# Designing a minibinder for the spore protein Tlp

An arginine stands midway along a helix of the target, flanked by other basic residues. It belongs to a long, largely polar site on Tlp, a small acid-soluble spore protein from Bacillaceae. The binder has 67 residues, forming two helices joined by a loop.

Target sequence: MWTNEKEEMKWLNLMTVQITLKKLEKMKDNTLKNMEAAEETMNNLDLKESDKKAIEAKNARRQESLGNIYEEIADEERDAKRR

Starting binder: MTEKERLERMIDRAEKIEKNLIAELLDDSVLSPGETPQSIKNEIDDLTDIIEPIRTLKIDLSLIENS

All structures here are computed, as is every verdict on whether binding rises, falls or holds; nothing is measured. Each variant makes one substitution in the current lead, the best design so far, and is compared with it.

## The helices and their connecting loop

Problem: Would you expect I17L, in helix 1, to help this binder engage the target?

Solution: No, predicted engagement seems unaffected. Leucine rests against target S65, N68 and I69 just as isoleucine does, plausibly because both are branched hydrophobes of equal size. The starting design remains the current lead.

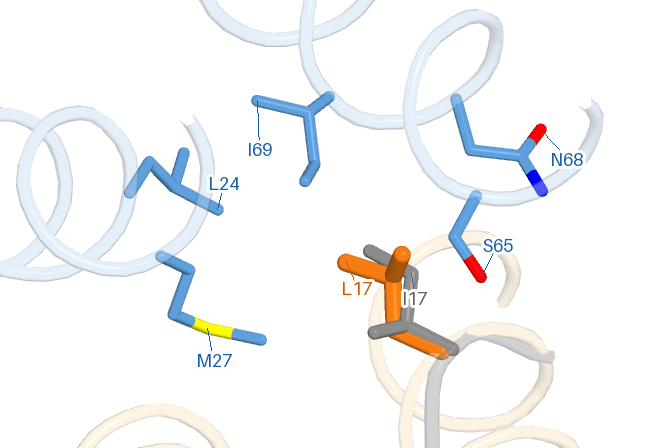
I17L near target S65, N68 and I69, with the old side chain gray, the new one orange and target residues blue. Only one of the repeated predictions is pictured each time, with dashes for its possible hydrogen bonds; only those that persist from model to model count as bonds in the text.

Problem: Is binding lost with D46E, in helix 2?

Solution: No, it is predicted to be preserved. The longer acid keeps aspartate's salt bridges to target K23 and K26, whose flexible side chains can probably accommodate either length. The substitution is not kept.

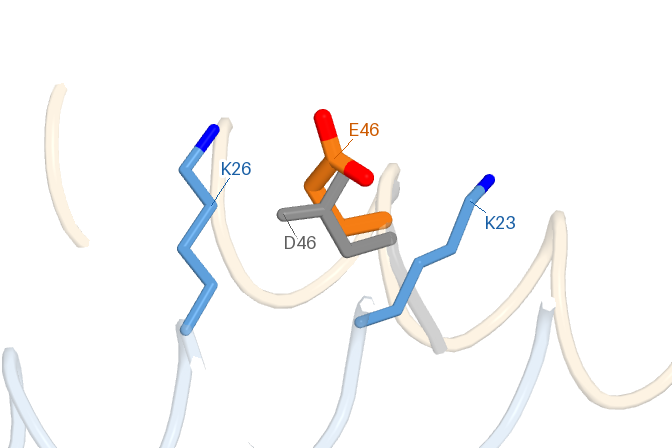
D46E beside target K23 and K26.

Problem: Is the effect of D49Y, in helix 2, on affinity positive, negative, or null?

Solution: Null, in the model. Tyrosine gives up a salt bridge to target K23 but still leans on that lysine and also reaches target I19. The added packing may offset the lost charge pair. The current lead stays.

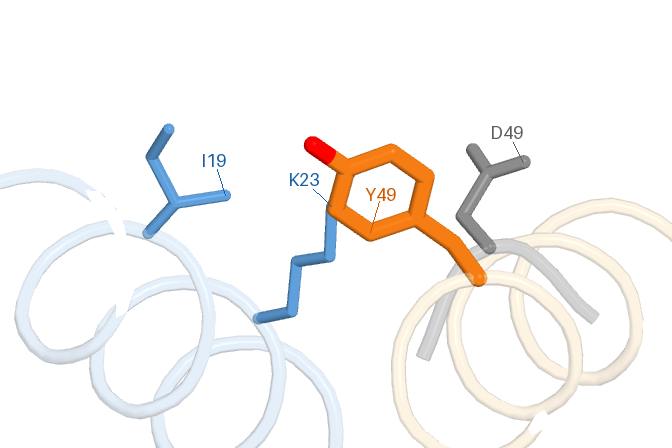
D49Y with target I19 and K23.

Problem: Would you expect E35I, in the loop, to help engagement?

Solution: No, computed engagement is about the same. Salt bridges to target K58 and R62 give way to packing against target N34. New contacts elsewhere, including a hydrogen bond from binder E43 to that asparagine, may compensate. E35 is retained.

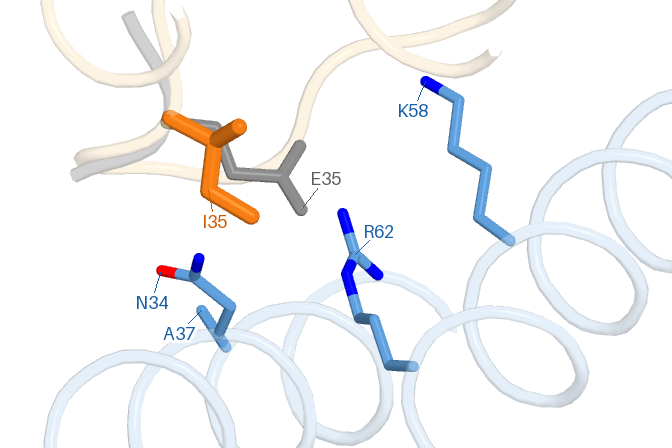
E35I among target N34, K58 and R62.

Problem: Is binding lost with L61A, late in helix 2?

Solution: No, it is expected to hold. Leucine lies against target M9, whereas the small alanine makes no lasting contact, so this hydrophobic touch seems dispensable. The current lead is unchanged.

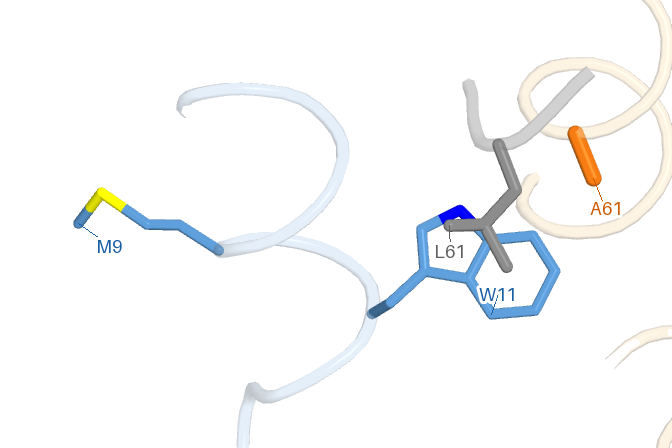
L61A near target M9 and W11.

## Helix 1 and the loop

Problem: Is the effect of N20K, in helix 1, on affinity positive, negative, or null?

Solution: Strongly negative, by prediction. Asparagine nestles against target R61 and hydrogen-bonds to its backbone and to target E64 and S65. With lysine, the binder cannot be placed reliably. A long, positive side chain probably fits this polar niche poorly. N20 stays.

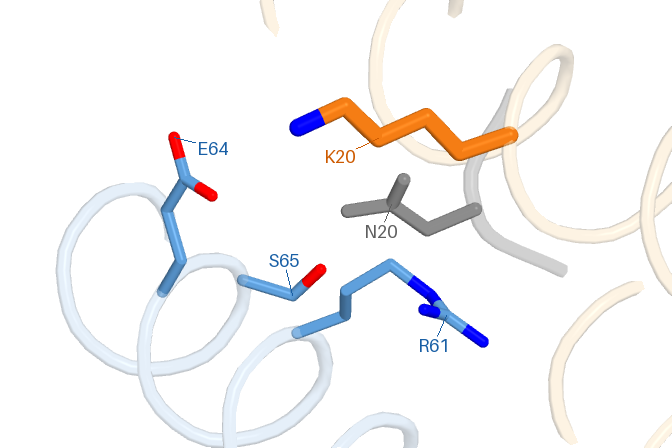
N20K with target R61, E64 and S65.

Problem: Would you expect I17S, in helix 1, to help engagement?

Solution: No, it should hinder engagement severely, and the model finds no trustworthy arrangement. Small, polar serine presumably cannot cover target S65, N68 and I69 as isoleucine or leucine can. The variant is dropped.

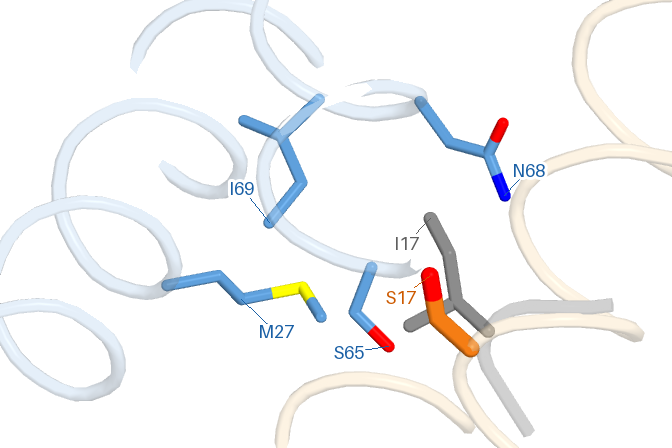
I17S facing target S65, N68 and I69.

Problem: Is binding lost with E35H, in the loop?

Solution: Yes, predicted binding declines. Like isoleucine, histidine trades the salt bridges to target K58 and R62 for contact with target N34, so that trade alone cannot explain the decline. Here binder S29 and S32 also lose hydrogen bonds to target K58 and T41, suggesting a disturbed loop. E35 stays.

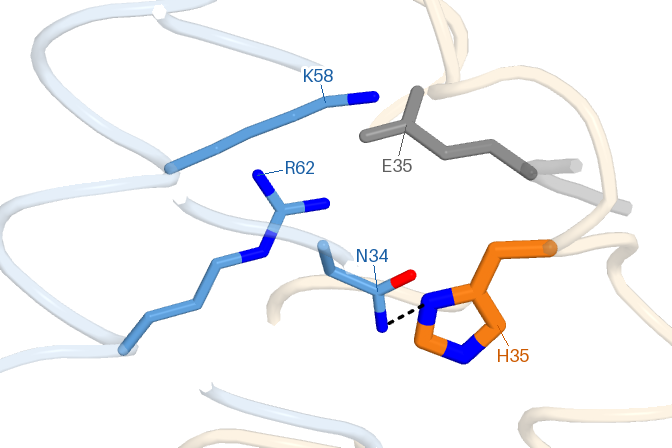
E35H among target N34, K58 and R62.

## Helix 1 along the target's charged face

Problem: Is the effect of D27E, near the end of helix 1, on affinity positive, negative, or null?

Solution: Positive, as modelled. Glutamate keeps the salt bridge to target R61 but stops touching target K58, and the binder shifts. Binder E24 now pairs with target R61, D28 pairs with target K58, and P33 meets target D51, though some contacts earlier in helix 1 disappear. The new seating may explain the gain. This variant becomes the current lead.

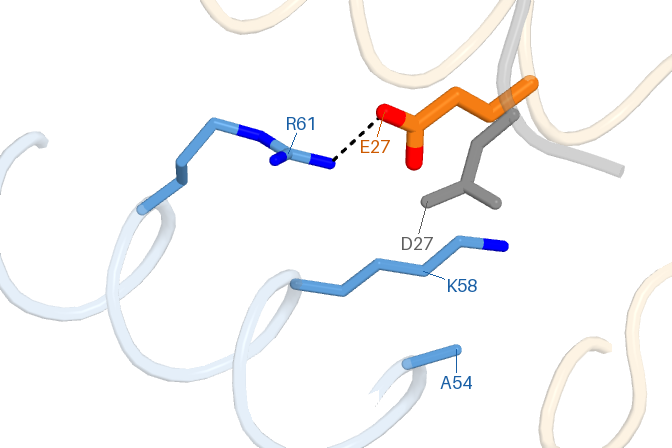
D27E near target A54, K58 and R61.

Problem: Would you expect A14R, in helix 1, to help engagement?

Solution: No, it is predicted to hinder it. Alanine only grazes target E72, while arginine forms salt bridges with target E72 and E76. However, binder M10 leaves target E72, E24 loses target R61, and T56 loses target T16. The extra bulk may cost more than the charge pairs earn. A14 stays.

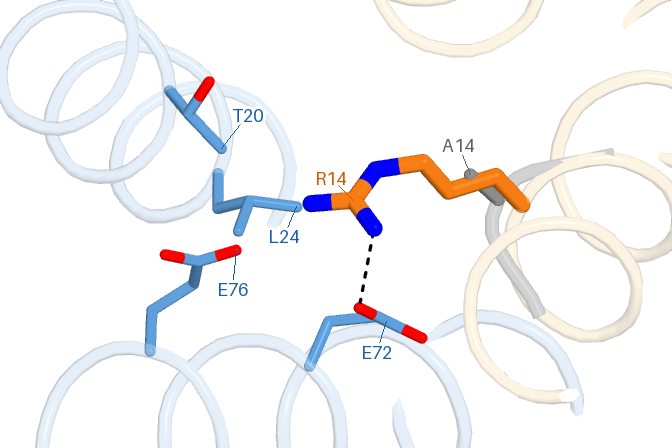
A14R beside target E72 and E76.

Problem: Is binding lost with I17M, in helix 1?

Solution: Yes, computed binding falls sharply. Methionine keeps target N68 and I69 and adds S65, but the binder moves, parting its E24 from target R61 and its T56 from target T16. An unbranched, flexible chain may seat the helix less well, though these contacts hardly explain so large a drop. I17 stays.

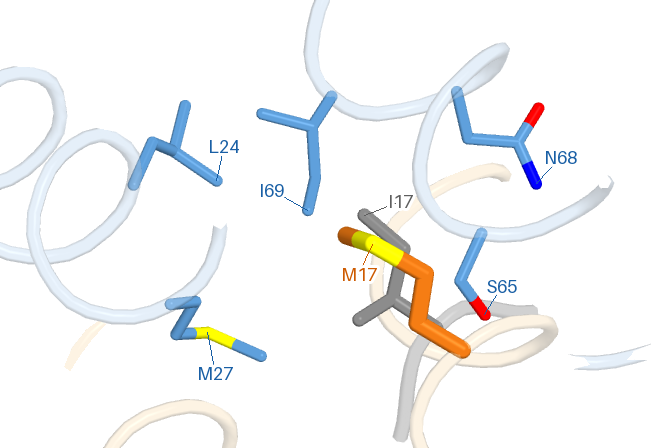
I17M facing target S65, N68 and I69.

Problem: Is the effect of D28S, at the end of helix 1, on affinity positive, negative, or null?

Solution: Negative, the model predicts. Aspartate's salt bridge to target K58 vanishes, and serine finds no stable partner. The binder shifts, undoing the contacts of its E24 with target R61 and its P33 with target D51. The acid probably helps hold the seating that came with D27E, and it is retained.

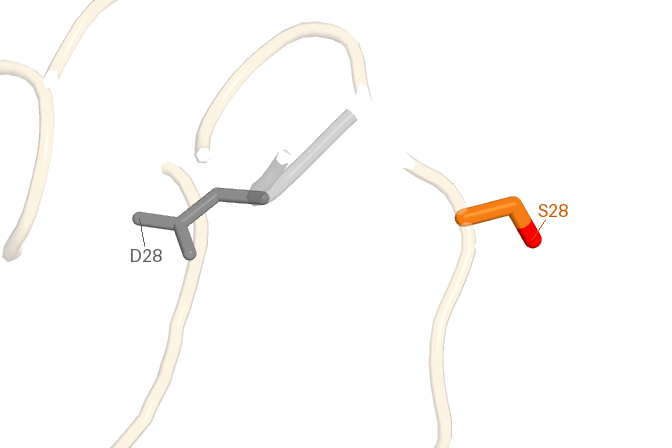
D28S, with the old binder laid onto the new pose and no target residue near enough to draw.

Problem: Would you expect E27R, near the end of helix 1, to help engagement?

Solution: Yes, it should help, according to the model. The salt bridge to target R61 is replaced by packing against it, despite the like charges; arginines can stack their flat ends. Binder E24 gains a salt bridge to target K58 and P33 reaches target I55, while N20 loses its hydrogen bonds to target E64 and S65. Since glutamate and arginine each improve on their predecessor, reach may matter more than charge here. This variant becomes the current lead.

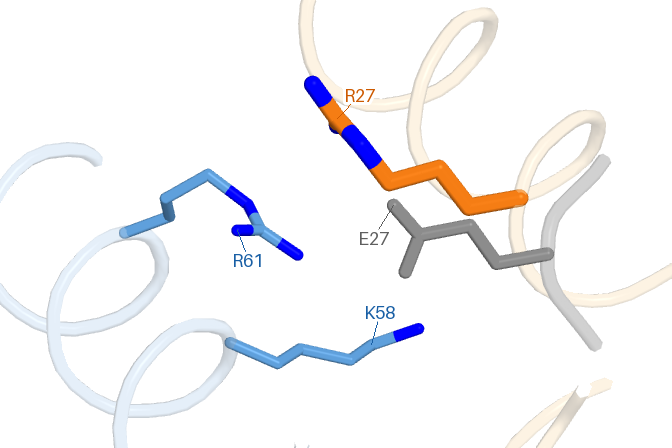
E27R beside target K58 and R61.

Problem: Is binding lost with E24N, in helix 1?

Solution: Yes, it is expected to decline. Asparagine touches target K58 and R61 and hydrogen-bonds to the latter, but glutamate's salt bridges to them are gone and the binder moves. This basic patch seems to prefer an acid at this position. E24 stays.

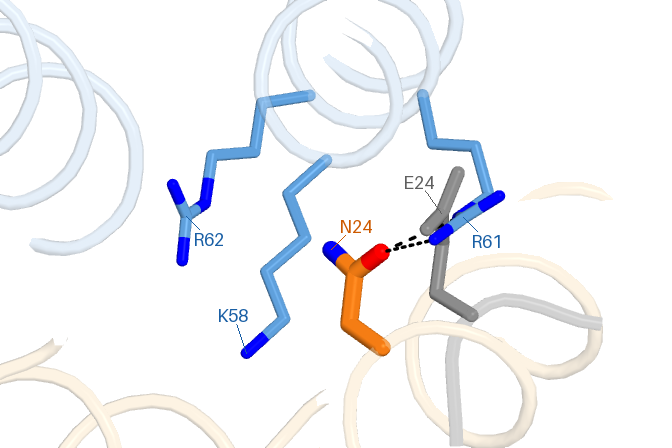
E24N among target K58, R61 and R62.

## Helix 2 and the start of helix 1

Problem: Is the effect of I50V, in helix 2, on affinity positive, negative, or null?

Solution: Null, by computation. Valine meets target M27 as isoleucine does, so the smaller hydrophobe seems sufficient. The current lead stands.

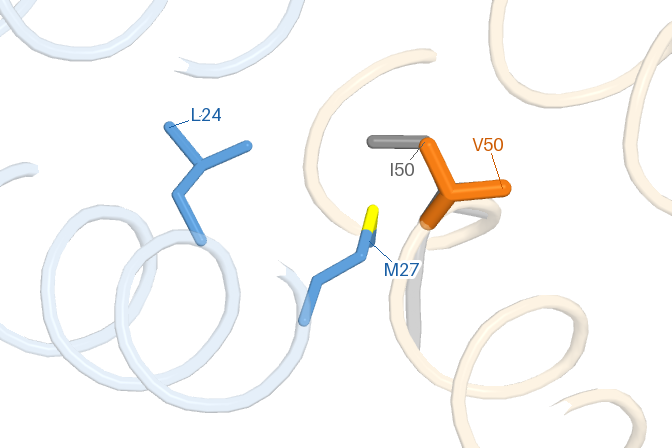
I50V near target L24 and M27.

Problem: Would you expect R6K, early in helix 1, to help engagement?

Solution: No, predicted engagement suffers badly, leaving no dependable bound structure. Arginine forms salt bridges with target D75 and D79 and lies against target R78. Lysine keeps the charge but lacks the broad guanidinium group that probably makes this arrangement possible. R6 stays.

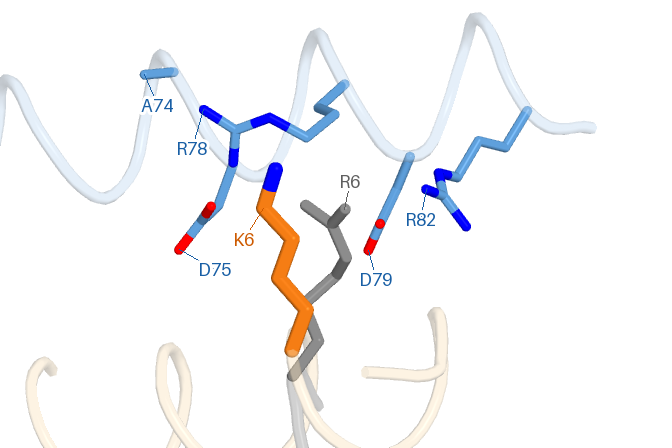
R6K near target D75, R78 and D79, with the variant laid onto the earlier design's pose.

## What Tlp wants from a binder

The best design differs from the start only by D27R, reached through D27E and then E27R. It is predicted to bind far better, with a confidently modelled interface.

Final binder: MTEKERLERMIDRAEKIEKNLIAELLRDSVLSPGETPQSIKNEIDDLTDIIEPIRTLKIDLSLIENS

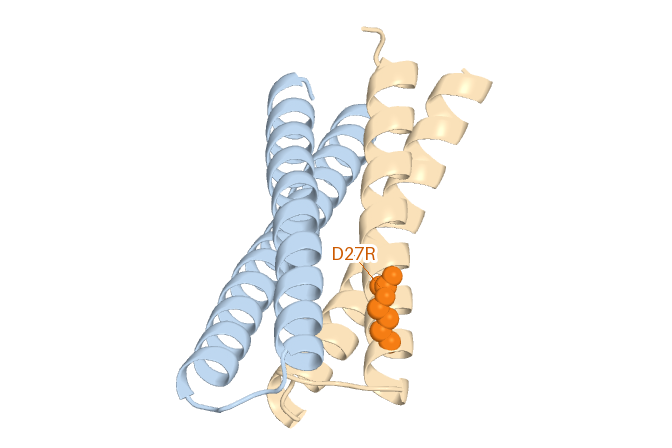
The whole final complex, with the target pale blue, the binder pale orange and the side chain that differs from the start as orange spheres.

The predictions favor an interface carried by binder helix 1. They call for arginine at 6, facing target D75 and D79, and a branched hydrophobe at 17, against target N68 and I69. Around target K58 and R61, they favor acids at binder positions 24 and 28 and a long side chain at 27, with arginine the best tried. Alanine at 14 and asparagine at 20 are worth keeping.

Helix 2 appears more forgiving at 46, 49, 50 and 61, and the loop tolerates isoleucine at 35. The predictions argue against lysine at binder positions 6 and 20, serine or methionine at 17, arginine at 14, histidine at 35, and neutralizing the acids at 24 and 28.